This tutorial follows the design of a minibinder against the valyl-tRNA synthetase tRNA-binding arm domain-containing protein from Planctomycetota.

Target: MEVLHNIIRSARDIRASVNDYRGKAKQPSMRTLPAIAIRADAATCKLIETYRAFILPLAGCDTLTAAPDAPKPRGAMGRVMGALQVYAPVADLIDLAEVRKTDEARLAELKKSMARDAGKLASVDFVRNAKPEVVEQARQRMTELGAQIFALEEHLKELGS

Starting binder: DEEEEEEKEEFEDRKEAIKKAVKVLKKKIKKLKDSPDDEELREQVKDNLEILMEEFKELKEEHPDYRNELDKLLAEALREIAKELESAQ

Structure prediction before any mutation:
Amino acid sequence: MEVLHNIIRSARDIRASVNDYRGKAKQPSMRTLPAIAIRADAATCKLIETYRAFILPLAGCDTLTAAPDAPKPRGAMGRVMGALQVYAPVADLIDLAEVRKTDEARLAELKKSMARDAGKLASVDFVRNAKPEVVEQARQRMTELGAQIFALEEHLKELGS
Amino acid sequence: DEEEEEEKEEFEDRKEAIKKAVKVLKKKIKKLKDSPDDEELREQVKDNLEILMEEFKELKEEHPDYRNELDKLLAEALREIAKELESAQ
């Protein structure tokens, strides 16, 4: 039963992501996703068929397909949990080119900020002369920027294909 | 404000999803009335109820300001399900 909970949660997570991008583009939120494609082992696919009518409303999707050999749709967002892969085609729901352009610009800005902090921390004069709190804040900010850069790069890979 | 209205809209969407799932469960219980010895169908009803209870739990955790409304919705759903199950004995 936990696999069905994971499907329901994954679908809601994907819809939330779609709606974040739609909000940035001033588009109305989606109440449901038109389609979900699931790749899972045969036993899980059988469970999905058994509970399909129950899962659909909870997951907030209009249609659902499940097969062990289901391909990843082009222009999809997805969640992967071991053998379970949940995908939603989103190319018709969000402007992938504009989202990519916006996210690439943000990635460049994050990298510039990280380079500034890295440059400060590489300066012997800064590290020796600045207050310890200022140096520690620069280190913490660099750690935070690194995490944001990693997350954004992973997200851009997810949208690519 | 916009944040509060977005939370209310999300809560109403989740509440509607739960109501639809309860309707599906009631239909399955009606099928059980027609085949009361079907152990597989009885297990499916139990599994659906367990999923539904987890959905209520998650919704209460995510929207604590709506706990009273959720408790009323849960009590009503459970009464309807119990009534159907009594008829399926």

Everything here is computed: no binder was made or tested in a laboratory, and every structure and binding effect is a prediction.

The first mutant is E10Q/E55V, with one mutation in each binder helix. It is expected to be a weaker binder than the starting design, which stays the best design so far. Binder Glu55, on helix 2, forms a salt bridge with the target's Arg12 and rests against its Leu58. Val55 keeps the leucine but, being uncharged, cannot pair with the arginine, which may contribute. Residue 10 has only a slight contact with target Arg15 before the change and no steady one after it. The two mutations cannot be separated.

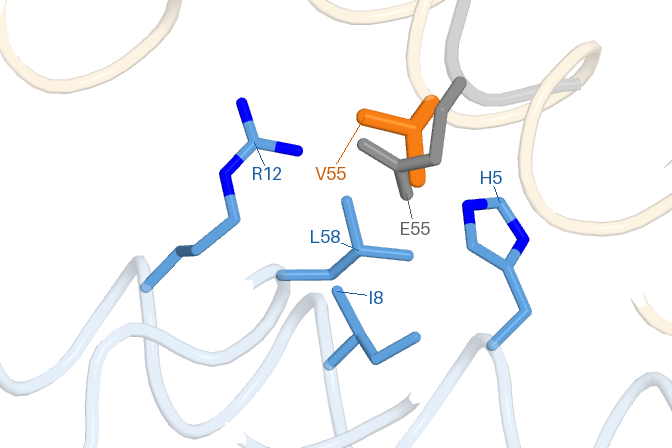
E55V in close-up, with the old side chain gray, the new one orange and target residues His5, Ile8, Arg12 and Leu58 blue. Throughout, dashed lines are the polar contacts of just the one model drawn; only those that persist from model to model count as bonds in the text.

Next comes A17Y/D47E/E55D. The calculation strongly disfavors it, so nothing is carried forward. In the best design so far, Ala17 on helix 1 lightly touches target Pro57 and Leu58, while Asp47 on helix 2 contacts Met1 and hydrogen-bonds to Tyr51. The mutant's placement on the target is too uncertain for its new contacts to be read. One possible reason is size: tyrosine is far bulkier than alanine. The two acid-for-acid swaps keep their charge but change side-chain length, and their share of the result is unknown.

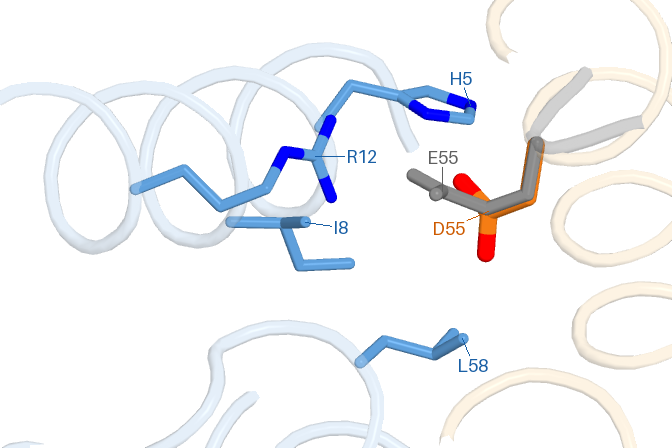
E55D laid onto the earlier design's pose, near target residues His5, Ile8, Arg12 and Leu58.

A21F/I51R changes two residues that face nonpolar parts of the target. Its predicted affinity is much lower, and the best design so far is unchanged. Ala21 sits against target Phe54 and Leu58; Ile51 sits among Met1, Leu4, His5 and Phe54. Again the model gives no dependable placement for the mutant. Arginine brings a positive charge to a largely nonpolar pocket, a likely handicap, though the larger Phe21 may matter too.

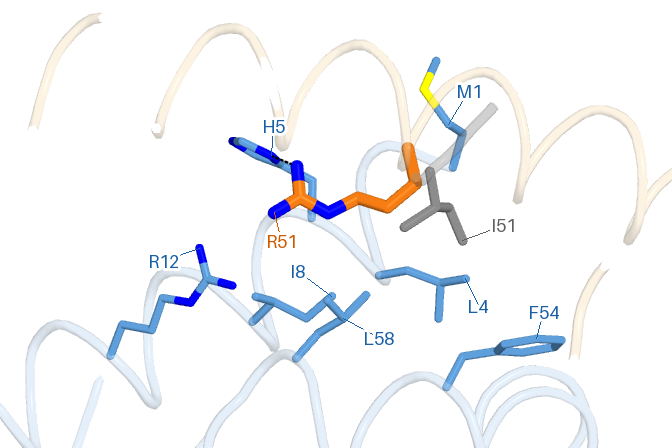
I51R in close-up, with target residues Met1, Leu4, His5, Ile8, Arg12, Phe54 and Leu58.

The mutant A17W/L52N/E55I is also expected to be a much weaker binder, and it is set aside. Ala17 has its light contact with Pro57 and Leu58, Leu52 grazes Phe54, and Glu55 pairs with Arg12 on the target. None of the replacements can be placed reliably. Tryptophan at 17, like tyrosine before it, may simply be too large, but the polar Asn52 and uncharged Ile55 arrive with it, so the cause stays open.

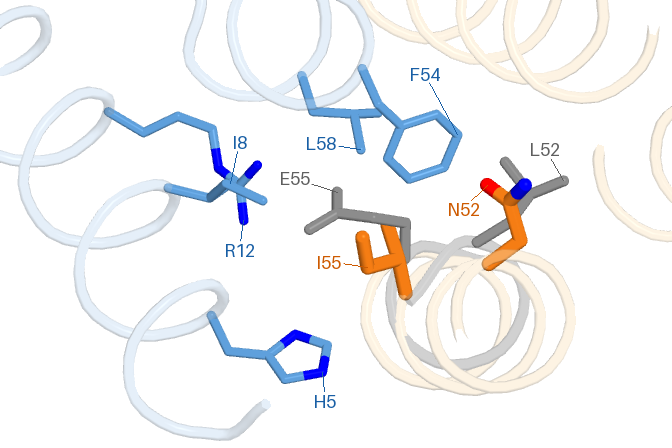
E55I and L52N laid onto the earlier design's pose, near target residues His5, Ile8, Arg12, Phe54 and Leu58.

With R14D/I18Y, predicted affinity is about the same, and the best design so far is kept. Binder Arg14 lies close to the target's Arg12, two like charges together. Asp14 instead forms salt bridges with Arg12 and Arg15. Elsewhere, however, Glu55 gives up its salt bridge with Arg12, and Ile51 and Glu54 both move off His5. These losses may offset the better charge match. Residue 18 only grazes Leu58, as isoleucine or as tyrosine.

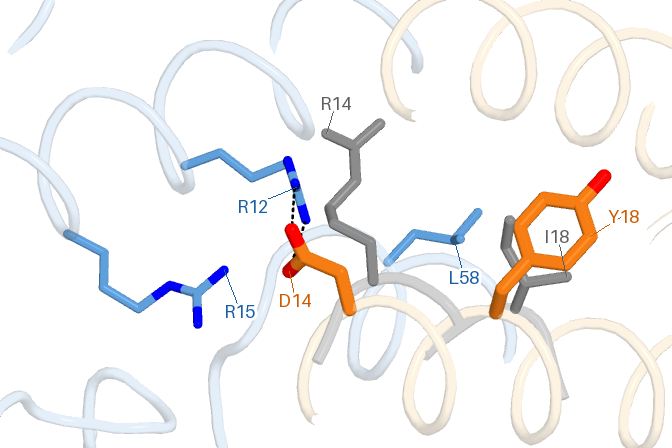
R14D and I18Y in close-up, with target residues Arg12, Arg15 and Leu58.

E2L/D13A alters two acidic residues on helix 1. The calculation favors it, and both mutations are carried forward. Asp13 has a salt bridge with the target's Arg31; Ala13 gives that up and merely rests against the same arginine. Meanwhile Glu16 forms a salt bridge with Arg31, and Glu10 forms one with Arg15. These new pairings may more than repay the lost one. Residue 2 has no steady contact with the target in either form.

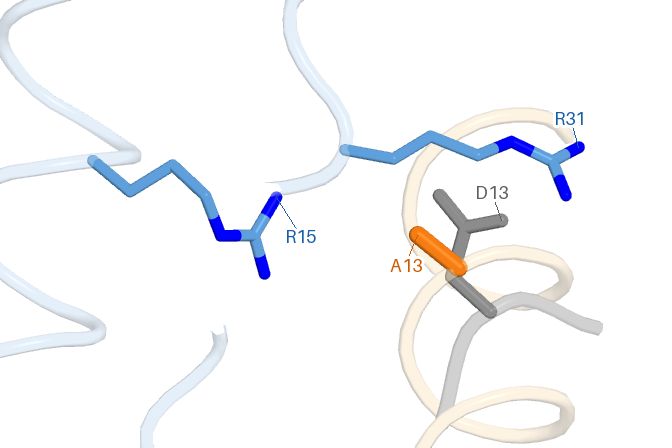
D13A in close-up, with target residues Arg15 and Arg31.

Three mutations come together in E9N/E10A/Q44M, which is expected to be a much weaker binder and is not kept. In the best design so far, Glu9 pairs with target Arg31 and Glu10 with Arg15. Asn9 and Ala10 make no steady contact, and Ala13 also leaves Arg31. Losing two negative charges beside positive target residues is a plausible reason, though neither loss is tested alone. Met44 still covers Thr50 and Tyr51, as Gln44 does.

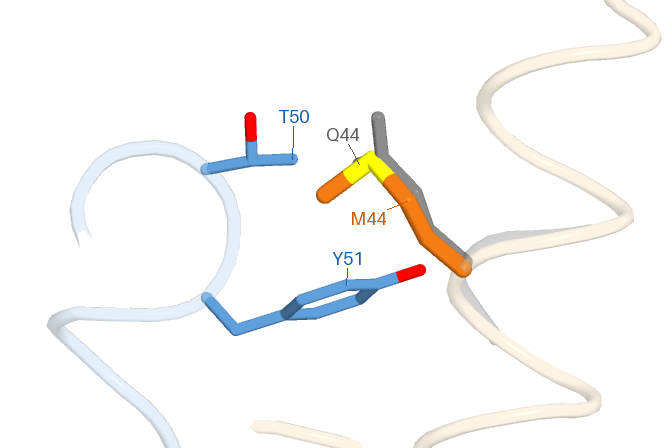
Q44M in close-up, with target residues Thr50 and Tyr51.

For A17G/K28R, predicted affinity is higher, and this mutant becomes the best design so far. Lys28, on helix 1, only grazes the target's Thr50. Arg28 hydrogen-bonds to the backbone of Thr50 and also lies against Tyr51, which probably helps. Gly17 keeps the same light contact with Pro57 and Leu58 that Ala17 has. Since the two mutations arrive together, the gain cannot be assigned to Arg28 alone.

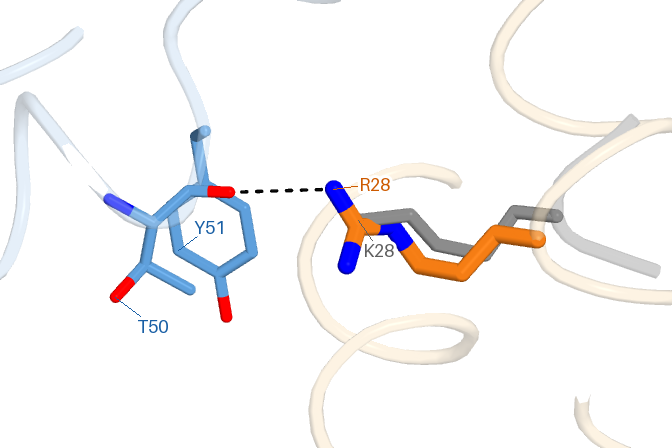
K28R in close-up, with target residues Thr50 and Tyr51.

E50A/E55Q, on helix 2, is disfavored by the calculation, and the best design so far stands. Glu50 has a slight contact with target His5, which Ala50 lacks. Gln55 swaps the salt bridge with Arg12 for a hydrogen bond and still touches Leu58. Ile51 also loses Leu4. The uncharged glutamine may hold Arg12 less firmly, but the contacts do not show which change matters most.

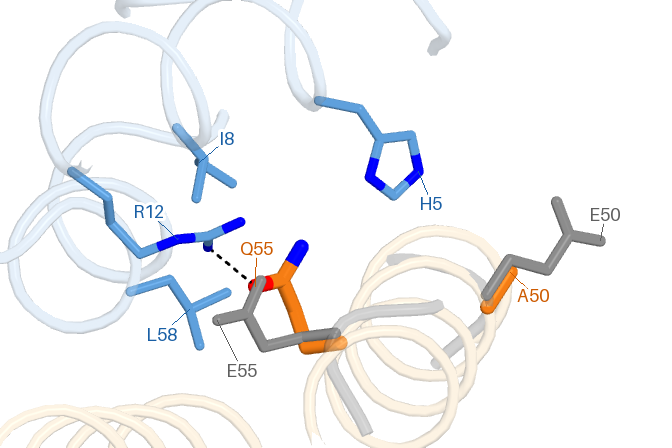
E55Q and E50A in close-up, with target residues His5, Ile8, Arg12 and Leu58.

E6L/N48M/E55Q brings Gln55 back in different company. This mutant is expected to be a stronger binder, and all three mutations are carried forward. Glu6 has no steady contact, whereas Leu6 rests against the target's Asn19. Met48 stays on Tyr51 and Phe54, where Asn48 was, and its nonpolar side chain may suit those aromatic rings better. Leu2 now reaches Gly23, and Glu9 touches Ser29. There are costs: Gln55 keeps Leu58 but not Arg12, Arg28 leaves Tyr51, and Ile51 remains off Leu4. Gln55 is therefore tolerated here, not shown to be helpful.

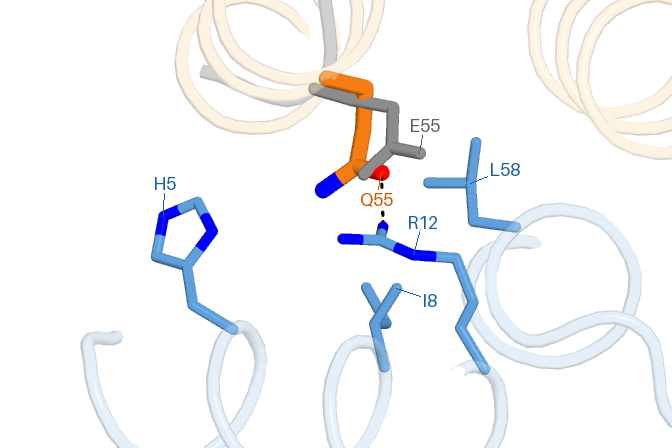
E55Q in close-up, with target residues His5, Ile8, Arg12 and Leu58.

The helix 1 mutant E9D/K20R leaves predicted affinity essentially unchanged, and it is not adopted. Glu9 contacts target Ser29 and pairs with Arg31. Asp9, with the same charge on a shorter side chain, hydrogen-bonds to Ser29 but loses the salt bridge, a trade that may roughly balance. Arg20 lies against Pro57 just as Lys20 does.

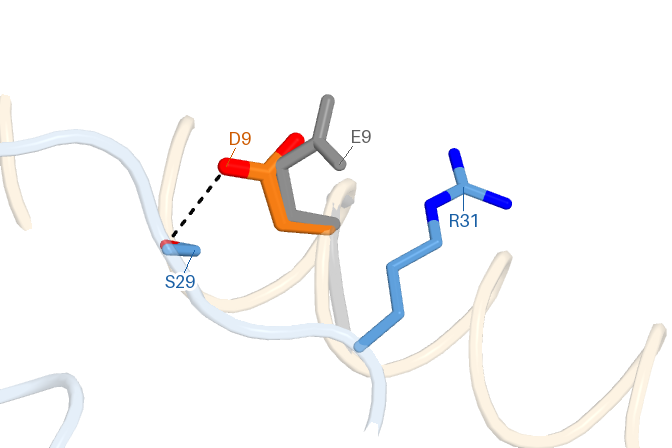
E9D in close-up, with target residues Ser29 and Arg31.

E16Y/M48L is expected to be a weaker binder, so the best design so far remains in place. Glu16 has a salt bridge with the target's Arg31; Tyr16 only lies against it, and Glu9 loses its own salt bridge there too. Leaving Arg31 without an acidic partner is a reasonable explanation. Leu48 still covers Tyr51 and Phe54, although nearby Asp47 no longer rests against Tyr51.

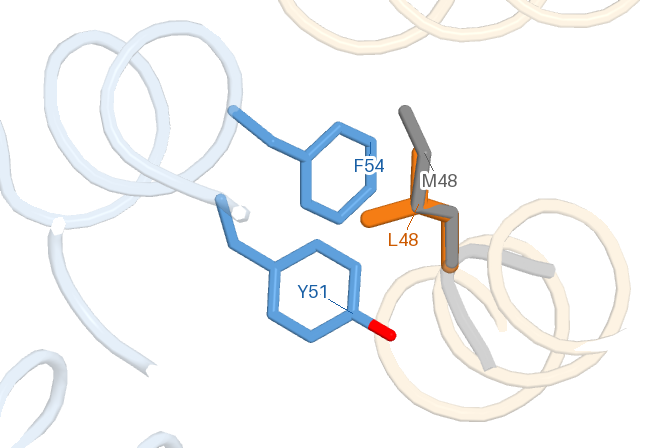
M48L in close-up, with target residues Tyr51 and Phe54.

In E16T/I51T, threonine replaces both a charged and a nonpolar residue. The calculation strongly disfavors the mutant, and it is dropped. Glu16 pairs with target Arg31, while Ile51 sits against Met1, His5 and Phe54. No reliable placement is found for the mutant. Threonine is smaller and more polar than isoleucine and lacks glutamate's charge, so either mutation could be responsible.

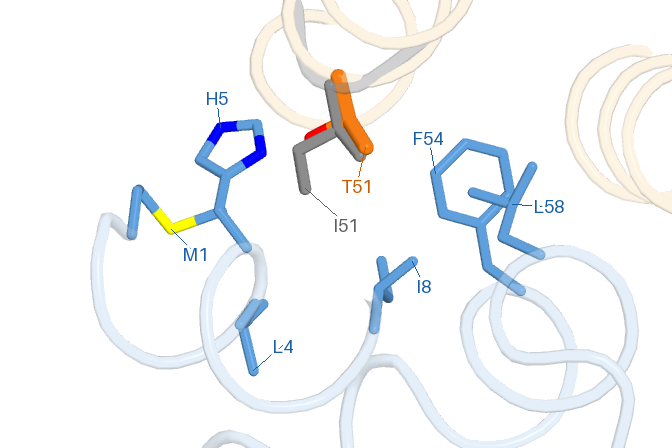
I51T laid onto the earlier design's pose, near target residues Met1, Leu4, His5, Ile8, Phe54 and Leu58.

D47L/E62D, on helix 2, has about the same predicted affinity, and the best design so far is retained. Leu47 stays against the target's Met1 and Tyr51 but gives up Asp47's hydrogen bond to Tyr51. Asp62, shorter than Glu62, no longer pairs with Arg12. Ile51 regains Leu4, which may partly compensate.

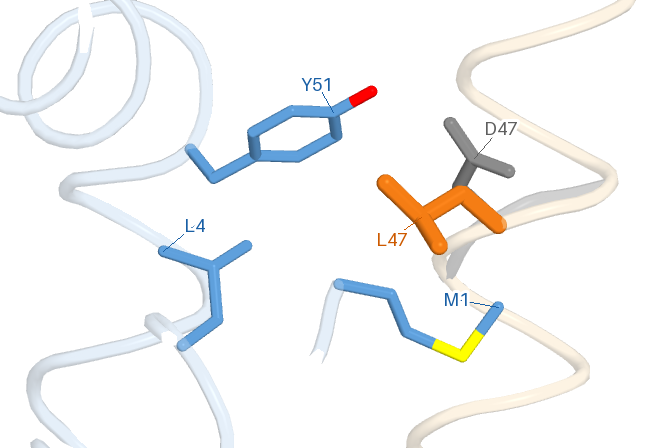
D47L in close-up, with target residues Met1, Leu4 and Tyr51.

A13D/M48F restores the starting acid at 13 and puts an aromatic ring at 48. Its predicted affinity is much lower, and it is not carried forward. Asp13 forms salt bridges with the target's Arg15 and Arg31, and Phe48 still covers Tyr51 and Phe54. Yet Glu9 loses its pairing with Arg31, and Glu54 its pairing with Arg9. Asp13 may be competing with Glu9 for the same arginine, but the contacts do not fully explain so large a drop.

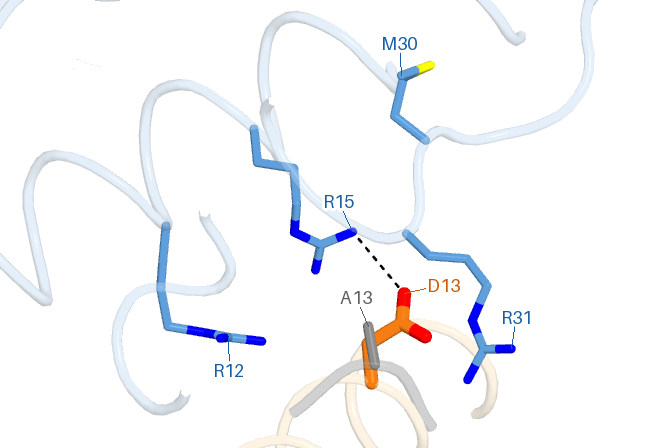
A13D in close-up, with target residues Arg12, Arg15, Met30 and Arg31.

The overall best is therefore the design that combines E2L/D13A, A17G/K28R and E6L/N48M/E55Q. It is expected to be a far stronger binder than the starting design.

Best binder: DLEEELEKEEFEARKEGIKKAVKVLKKRIKKLKDSPDDEELREQVKDMLEILMEQFKELKEEHPDYRNELDKLLAEALREIAKELESAQ

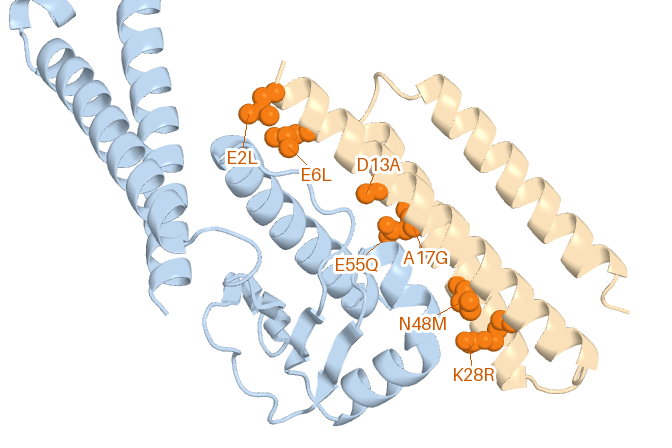
The whole complex, with the target pale blue, the binder pale orange and the side chains that differ from the start shown as orange spheres.

The predictions favor a binder that answers this target's arginines with well-spread acids and its nonpolar patches with fitting nonpolar side chains. On helix 1, Glu9 and Glu16 serve Arg31, and Glu10 serves Arg15. Mutants that remove these acids do worse, always alongside other mutations, although aspartate at 9 appears tolerable. More acid is not automatically better: alanine at 13 belongs to a favored mutant, and restoring aspartate there belongs to a strongly disfavored one.

On helix 2, Ile51 sits among Met1, His5 and Phe54 and seems to need a nonpolar side chain; both arginine and threonine appear only in strongly disfavored mutants. Position 48 faces Tyr51 and Phe54, where methionine is the best supported choice, since neither leucine nor phenylalanine comes with a gain. Position 17, near Pro57 and Leu58, is best kept small, as both bulky aromatics coincide with large predicted losses. Arg28 is a promising partner for Thr50. Position 55 is less clear: glutamine appears in both a better and a worse mutant, while valine, isoleucine and aspartate appear only in worse ones. Because every mutant combines mutations, these are leanings to test one at a time, not settled rules.